A phenylalanine between the two active-site cysteines marks this site on glutaredoxin-1, a small redox protein from Poxviridae. All structures and binding outcomes here come from computation, and none has been measured.

Target sequence: MAQKFVTDKIKEDRITLFIKEGCPFCKRAIDFLTQRQFRKYKLSIYDIAEFKQEHELRDYFYTSTGANTVPRIFIGLTSIGGYSDMIELYQTGELYDMISVAKC

Starting binder, 63 residues: VEELVREVVRLIRENGLTSPEDWEDVFMNGLEEYVRTNGASKEERREYARLAREAMRELAAAA

The binder lays its second helix across the site, with V26 and N29 against that phenylalanine, target F25. Each design mutates the parent, meaning the best binder so far. Residues belong to the binder unless assigned to the target.

Q: Would D25E/E32D change predicted binding relative to the starting binder?

A: Yes, it becomes far weaker, and no reliable complex is modelled. On helix 2, D25 forms a salt bridge with target R58, touches target T69 and hydrogen-bonds to the backbone of target V70. Glutamate keeps the charge but may be too long for that arrangement. E32 only grazes the target, though its mutation could contribute.

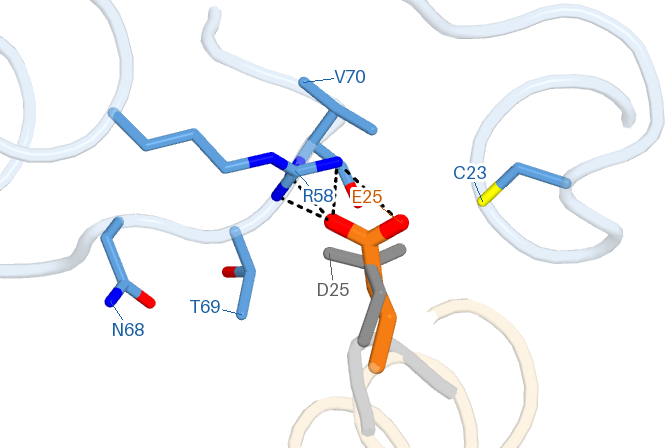
D25E near target R58, T69 and V70, with the old side chain gray, the new one orange and target residues blue. Throughout, dashed lines are the polar contacts of just the one model drawn; the text goes by what most predictions agree on, which may be fewer bonds.

Q: Is binding predicted to be better or worse after L17S/E32H/E33D?

A: Much worse, with no dependable placement. L17, in the loop before helix 2, rests against target G22, and E33 pairs with target R28. Both replacements are shorter and may fall out of reach, but neither can be separated from E32H.

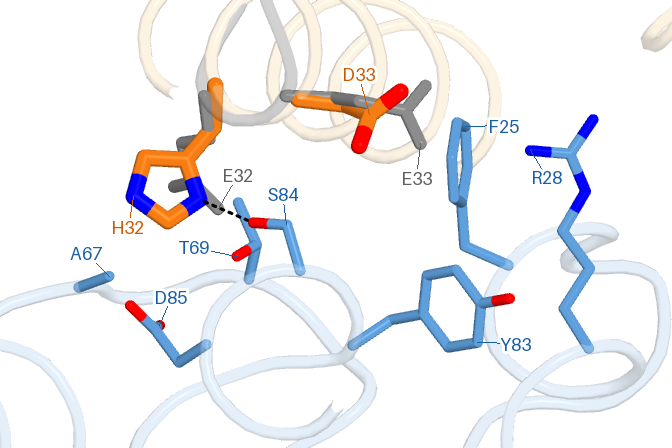
E32H and E33D near target R28, S84 and D85.

Q: Going by predicted binding, would I regret ordering D25M/E33Y?

A: Probably; it gets far worse and the binder's position is uncertain. Both mutations remove a carboxylate paired with a target arginine, R58 for D25 and R28 for E33. Methionine's side chain is also a poor substitute for the hydrogen bond to target V70.

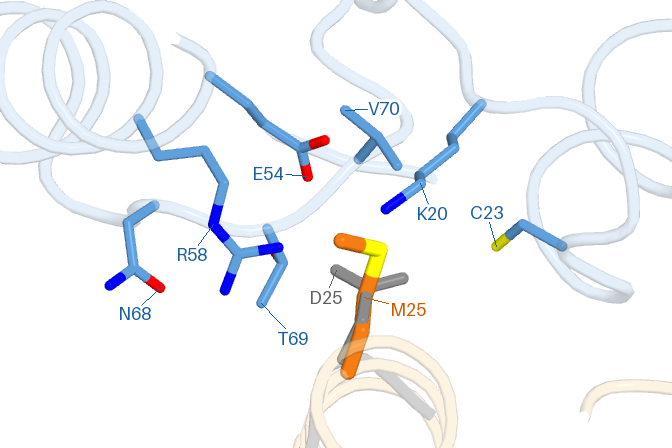
D25M near target R58, T69 and V70.

Q: Would N15I/N29V alter how strongly the binder is expected to bind?

A: Yes, it should bind far more weakly, and no convincing pose emerges. N15, on helix 1, touches target P24. N29 lies against target F25 and hydrogen-bonds to the backbone of target V70. Valine has no side-chain amide, which plausibly matters beside a backbone group needing a partner.

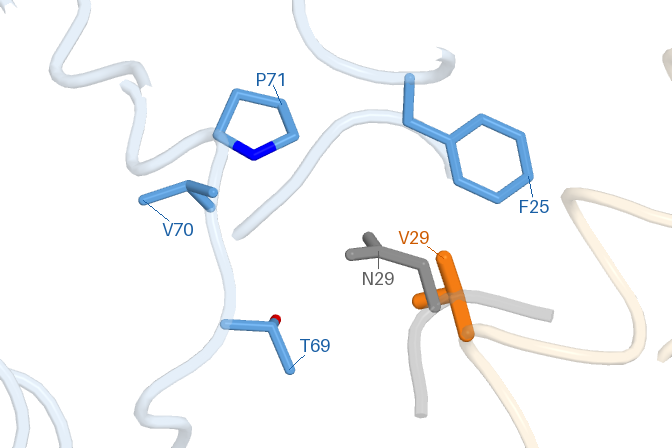
N29V near target F25, V70 and P71.

Q: Does modelled binding get better or worse with D22I/V26T?

A: Worse, apparently. On helix 2, I22 touches target K20 and G22 but lacks aspartate's salt bridge to K20. T26 keeps target F25 and loses target P24, which L17 now touches in place of N15. A polar hydroxyl may suit these nonpolar rings less well than valine's methyl, although either mutation could be responsible.

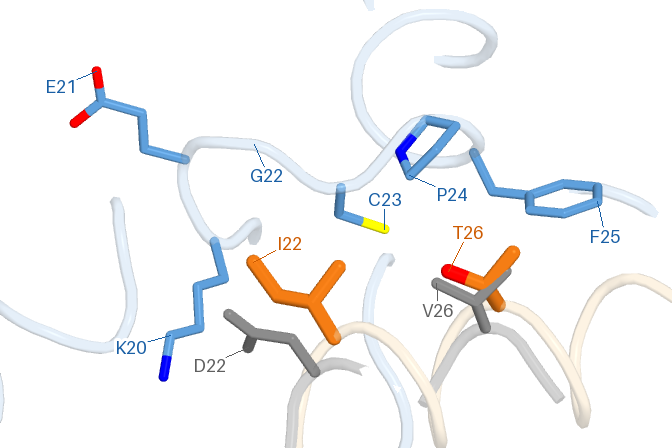
D22I and V26T near target K20, G22, P24 and F25.

Q: Is L11F/R36K an order I'd regret, on predicted binding?

A: Probably; the drop is large and the complex unresolved. R36, late in helix 2, lies along target S84 and forms salt bridges with target D85 and E88. Lysine retains the charge without arginine's broad hydrogen-bonding head. Alternatively, enlarging L11, which just brushes the target from helix 1, may cause crowding.

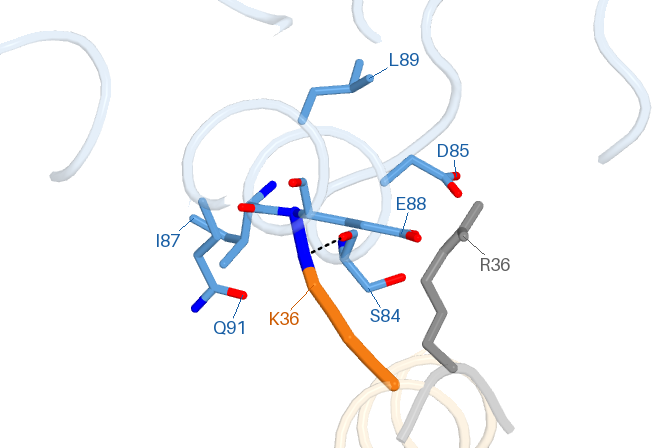
R36K near target S84, D85 and E88.

Q: Would D25E/V26Y bind any differently from the parent in the prediction?

A: Yes, far more weakly, without a trustworthy pose. This design again lengthens D25 and also puts a large ring where valine meets target P24 and F25. D25E recurs in two large losses, making it suspect, but it is never tried alone.

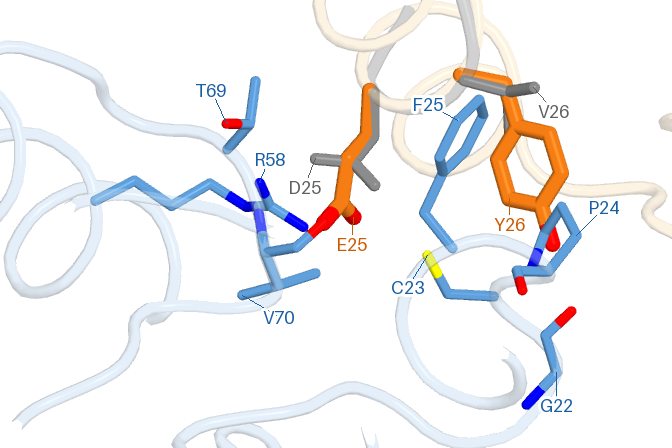
D25E and V26Y laid onto the parent's pose, near target P24, F25, R58 and V70.

Q: Should we expect better or worse binding after E21Y/G30T?

A: Better. E21, early in helix 2, hydrogen-bonds to target H55 but sits near the like-charged target E54. Tyrosine keeps that bond, removes the charge and lies against target E54, H55 and R58, a plausible source of the gain. T30, like the glycine, only skims target F25. V26 loses contact with that ring, and E32 now sits near target D85. This design becomes the parent.

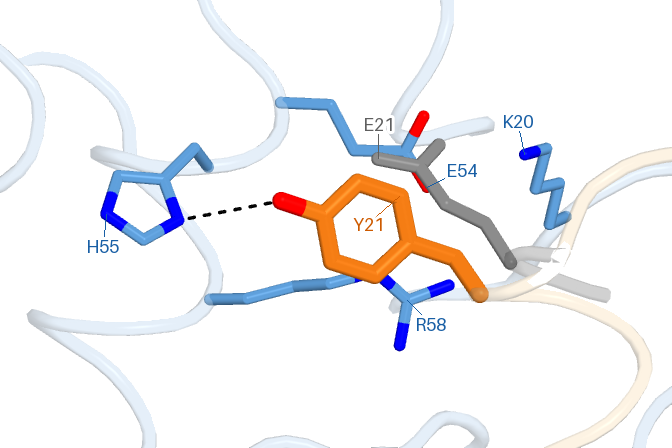
E21Y near target E54, H55 and R58.

Q: Would the binding prediction make me regret ordering E2R/E32K/N38H?

A: No, it improves. K32 replaces the like-charge pairing with a salt bridge to target D85 and touches target S84. Positions 2 and 38 make no steady contact before or after, so the charge reversal at 32 is the likeliest explanation. Nearby, E33 trades target R28 for hydrogen bonds with target S84, and R36 gives up target D85 while gaining target I87. All three mutations carry forward.

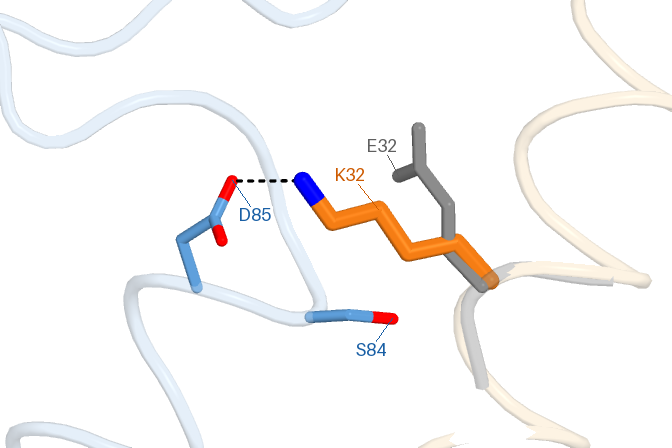
E32K near target S84 and D85.

Q: Would N15T/N29R shift predicted binding from the new parent's level?

A: Yes, to far weaker, and the binder finds no reliable position. N15 now only grazes the target, while N29 still meets target F25 and the backbone of target V70. Arginine can donate hydrogen bonds, but is probably too long to take asparagine's place.

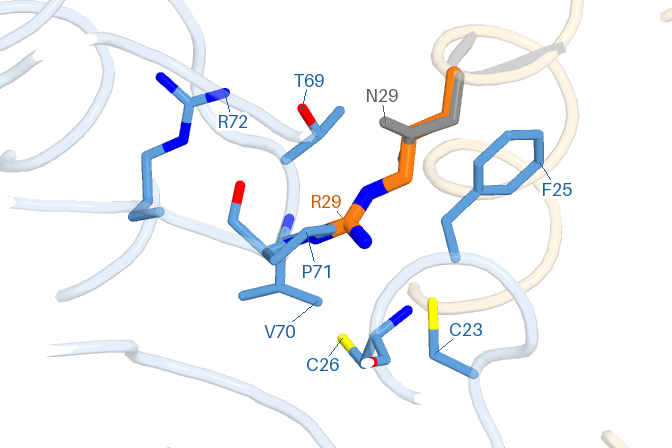
N15T and N29R's variant laid onto the parent's pose, showing N29R near target F25, V70 and P71.

Q: Is computed binding better or worse with L11Y/N29W?

A: Much worse, with no credible complex. L11 has only slight contact with target R28, whereas tryptophan at 29 puts a bulky ring where a small amide reaches the backbone of target V70. Branched, long and aromatic replacements for N29 all accompany large losses, always alongside another mutation.

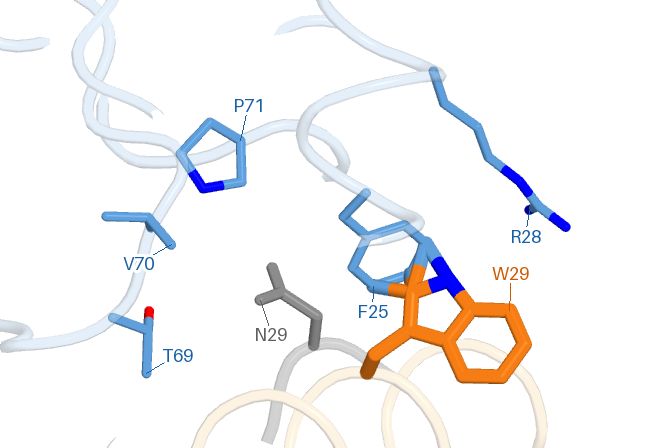
N29W near target F25, T69 and V70.

Q: Would I regret ordering V8G/R57A, as far as binding is predicted?

A: Not really; it is about unchanged. Position 8 on helix 1 and position 57 on helix 3 have no lasting target contact in either form, which fits the result. The parent stays as it is.

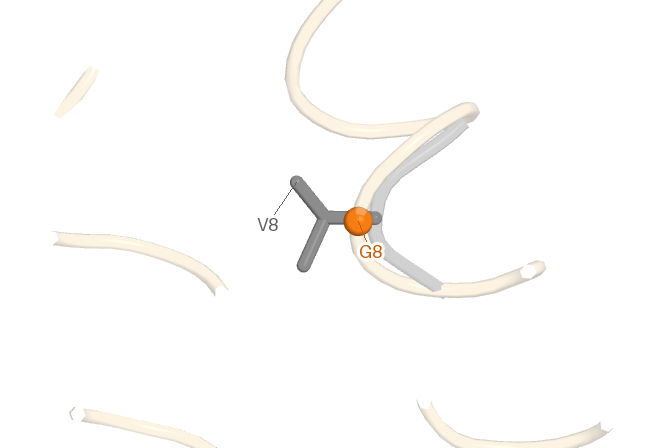
V8G, with no target residue close enough to be drawn.

Q: Would V1M/D22S make any difference to predicted binding?

A: Yes, it becomes stronger. Position 1 has no steady contact either way. S22 gives up the salt bridge and only brushes target K20, but it also removes a negative charge near target E54. Isoleucine removes that charge too, in a design that fares worse, so serine's small size or the accompanying mutations may explain the difference. This design is the new parent.

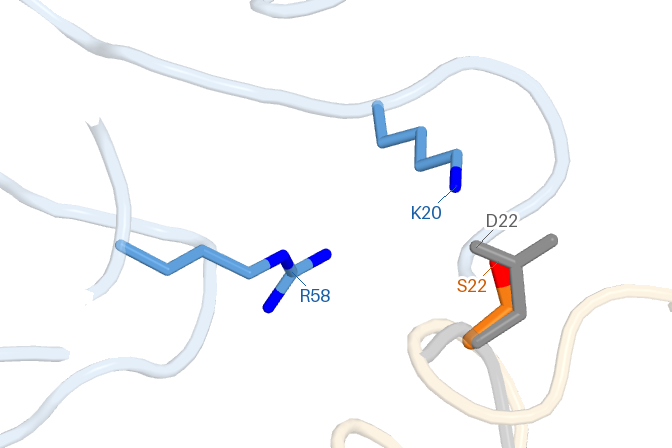
D22S near target K20 and R58.

Q: Would the binder be expected to bind better or worse after L17E/E33L?

A: Far worse, and its placement is unclear. L17E puts a charge where leucine rests against target G22. E33L removes a carboxylate from a residue hydrogen-bonded to target S84. Each swap reverses the chemistry of an existing contact, and either could be costly.

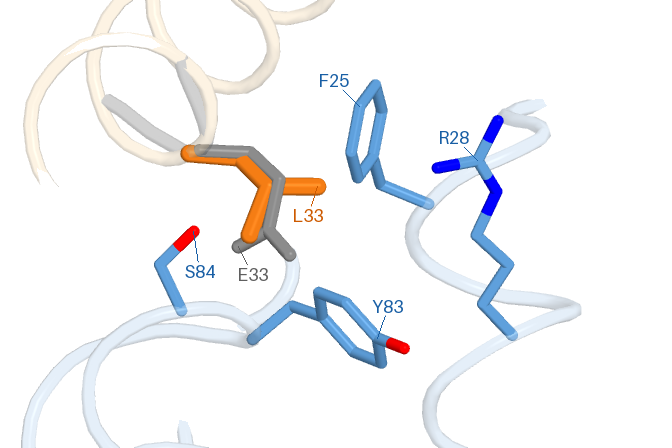
E33L laid onto the parent's pose, near target R28, Y83 and S84.

Q: Is Y21R/R36W a regrettable order in terms of modelled binding?

A: Probably; it falls sharply and no firm pose remains. Arginine at 21 replaces the ring lying against target E54, H55 and R58, and may be repelled by the last. R36 now runs along target S84, I87 and E88 and hydrogen-bonds to target Q91, a reach that rigid tryptophan is unlikely to copy.

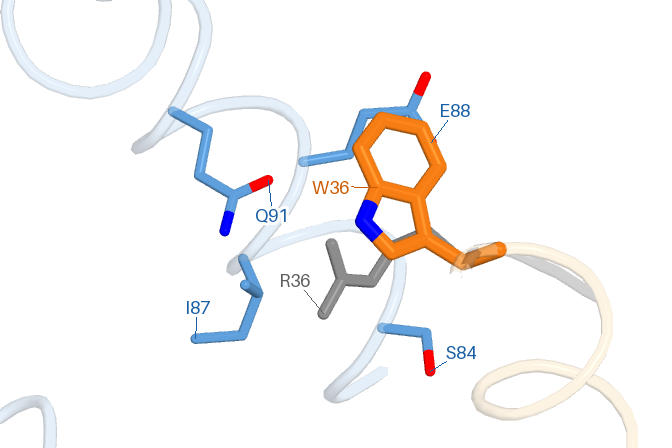
R36W laid onto the parent's pose, near target S84, I87, E88 and Q91.

Q: Would L11I/Y21E leave predicted binding any different from the parent's?

A: Yes, far weaker. I11 gains contact with target P24, but the restored glutamate at 21 keeps only target R58, losing target E54 and H55. This supports the value of tyrosine here, although L11I prevents a clean comparison.

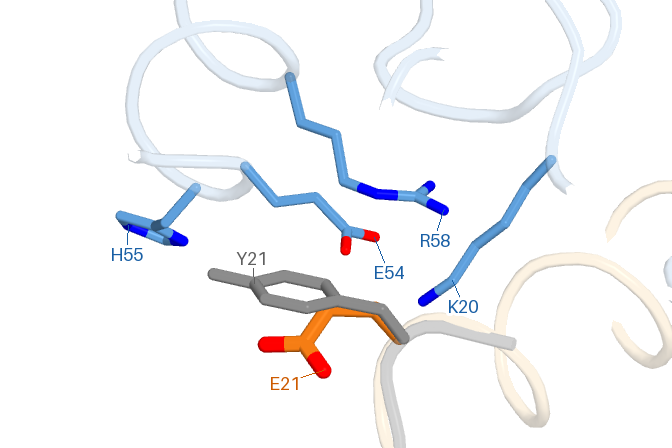
Y21E near target E54, H55 and R58.

Q: Better or worse predicted binding after V26W/K32Y/R36H?

A: Much worse, with no dependable complex. Tryptophan may crowd target P24, where V26 sits. Tyrosine cannot keep K32's salt bridge to target D85, and histidine is probably too short to reach target Q91 as R36 does. The loss cannot be assigned to one mutation.

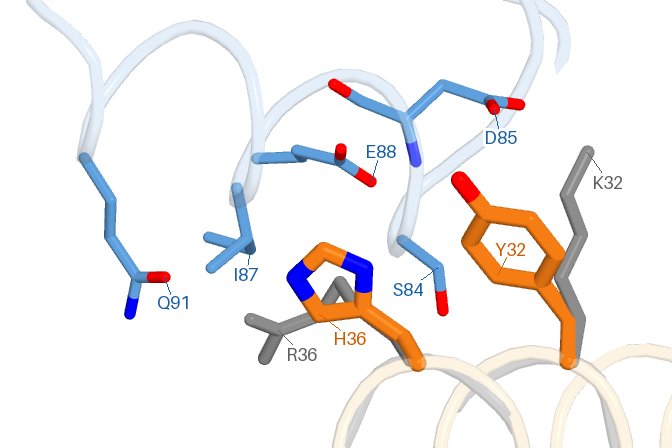
K32Y and R36H laid onto the parent's pose, near target S84, D85, E88 and Q91.

Q: Judging by expected binding, would I regret ordering E24Q/R36P?

A: Probably; it is far worse and the pose is undetermined. E24 only skims target T69, so glutamine looks a mild change. Proline removes arginine's reach along target S84, I87 and E88 and may distort helix 2, making it the likelier cause.

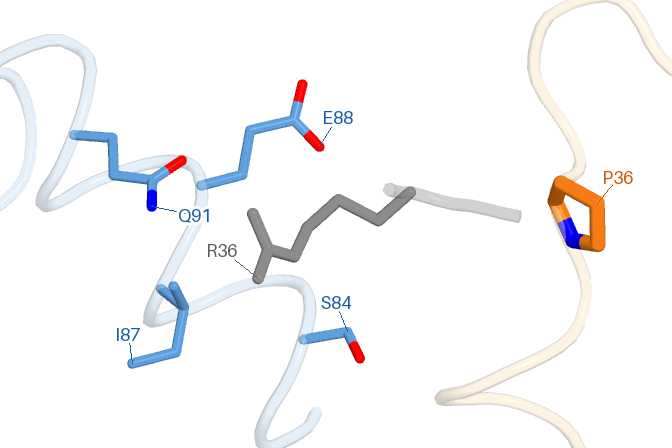
R36P laid onto the parent's pose, near target S84, I87, E88 and Q91.

Q: Would L17K/E24L/V26I change the predicted strength of binding?

A: Yes, it becomes far weaker, and the binder shifts. K17 loses leucine's contact with target G22 and only grazes target E21. L24 brushes target N68 instead of T69, I26 still meets target P24, and T30 loses the contact it has by now made with target F25. These changes do not single out a cause.

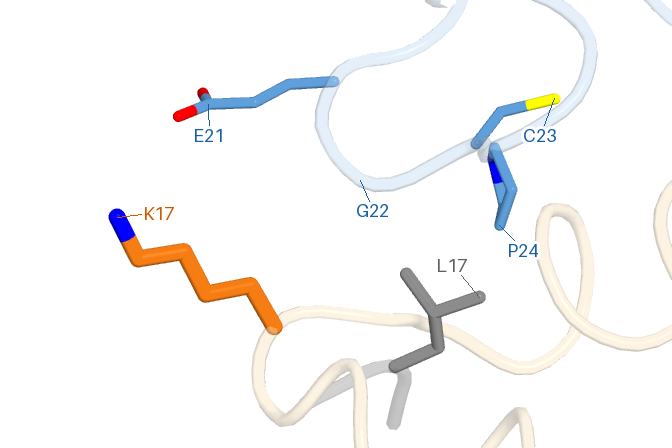
L17K near target E21, G22 and P24.

The best design overall carries V1M/E2R/E21Y/D22S/G30T/E32K/N38H. It is predicted to bind far better than the starting binder, with a confidently modelled interface.

Final binder: MRELVREVVRLIRENGLTSPYSWEDVFMNTLKEYVRTHGASKEERREYARLAREAMRELAAAA

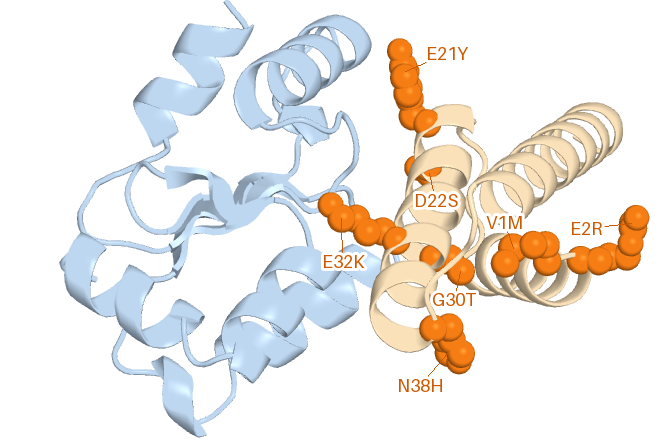
The final complex, with the target pale blue, the binder pale orange and side chains that differ from the start shown as orange spheres.

For this target, the predictions favor an interface carried by helix 2, with short polar side chains at its center. D25 pairs with target R58, and both D25 and N29 hydrogen-bond to the backbone of target V70. Around them, the favored contacts are L17 at target G22, a compact nonpolar V26 at target P24, M28 at target T69, and N29 and T30 at target F25.

Toward one end, the predictions favor tyrosine at 21 against target E54, H55 and R58, with a small neutral serine at 22. Toward the other, they favor lysine at 32 for target D85, glutamate at 33 for target S84, and arginine at 36 reaching past target I87 and E88 to Q91.

They disfavor replacing D25, N29, E33 or R36, putting charge at 17 or bulk at 26, and placing acidic side chains near target E54 or D85. Every design combines mutations, so each of these single-position preferences remains an inference.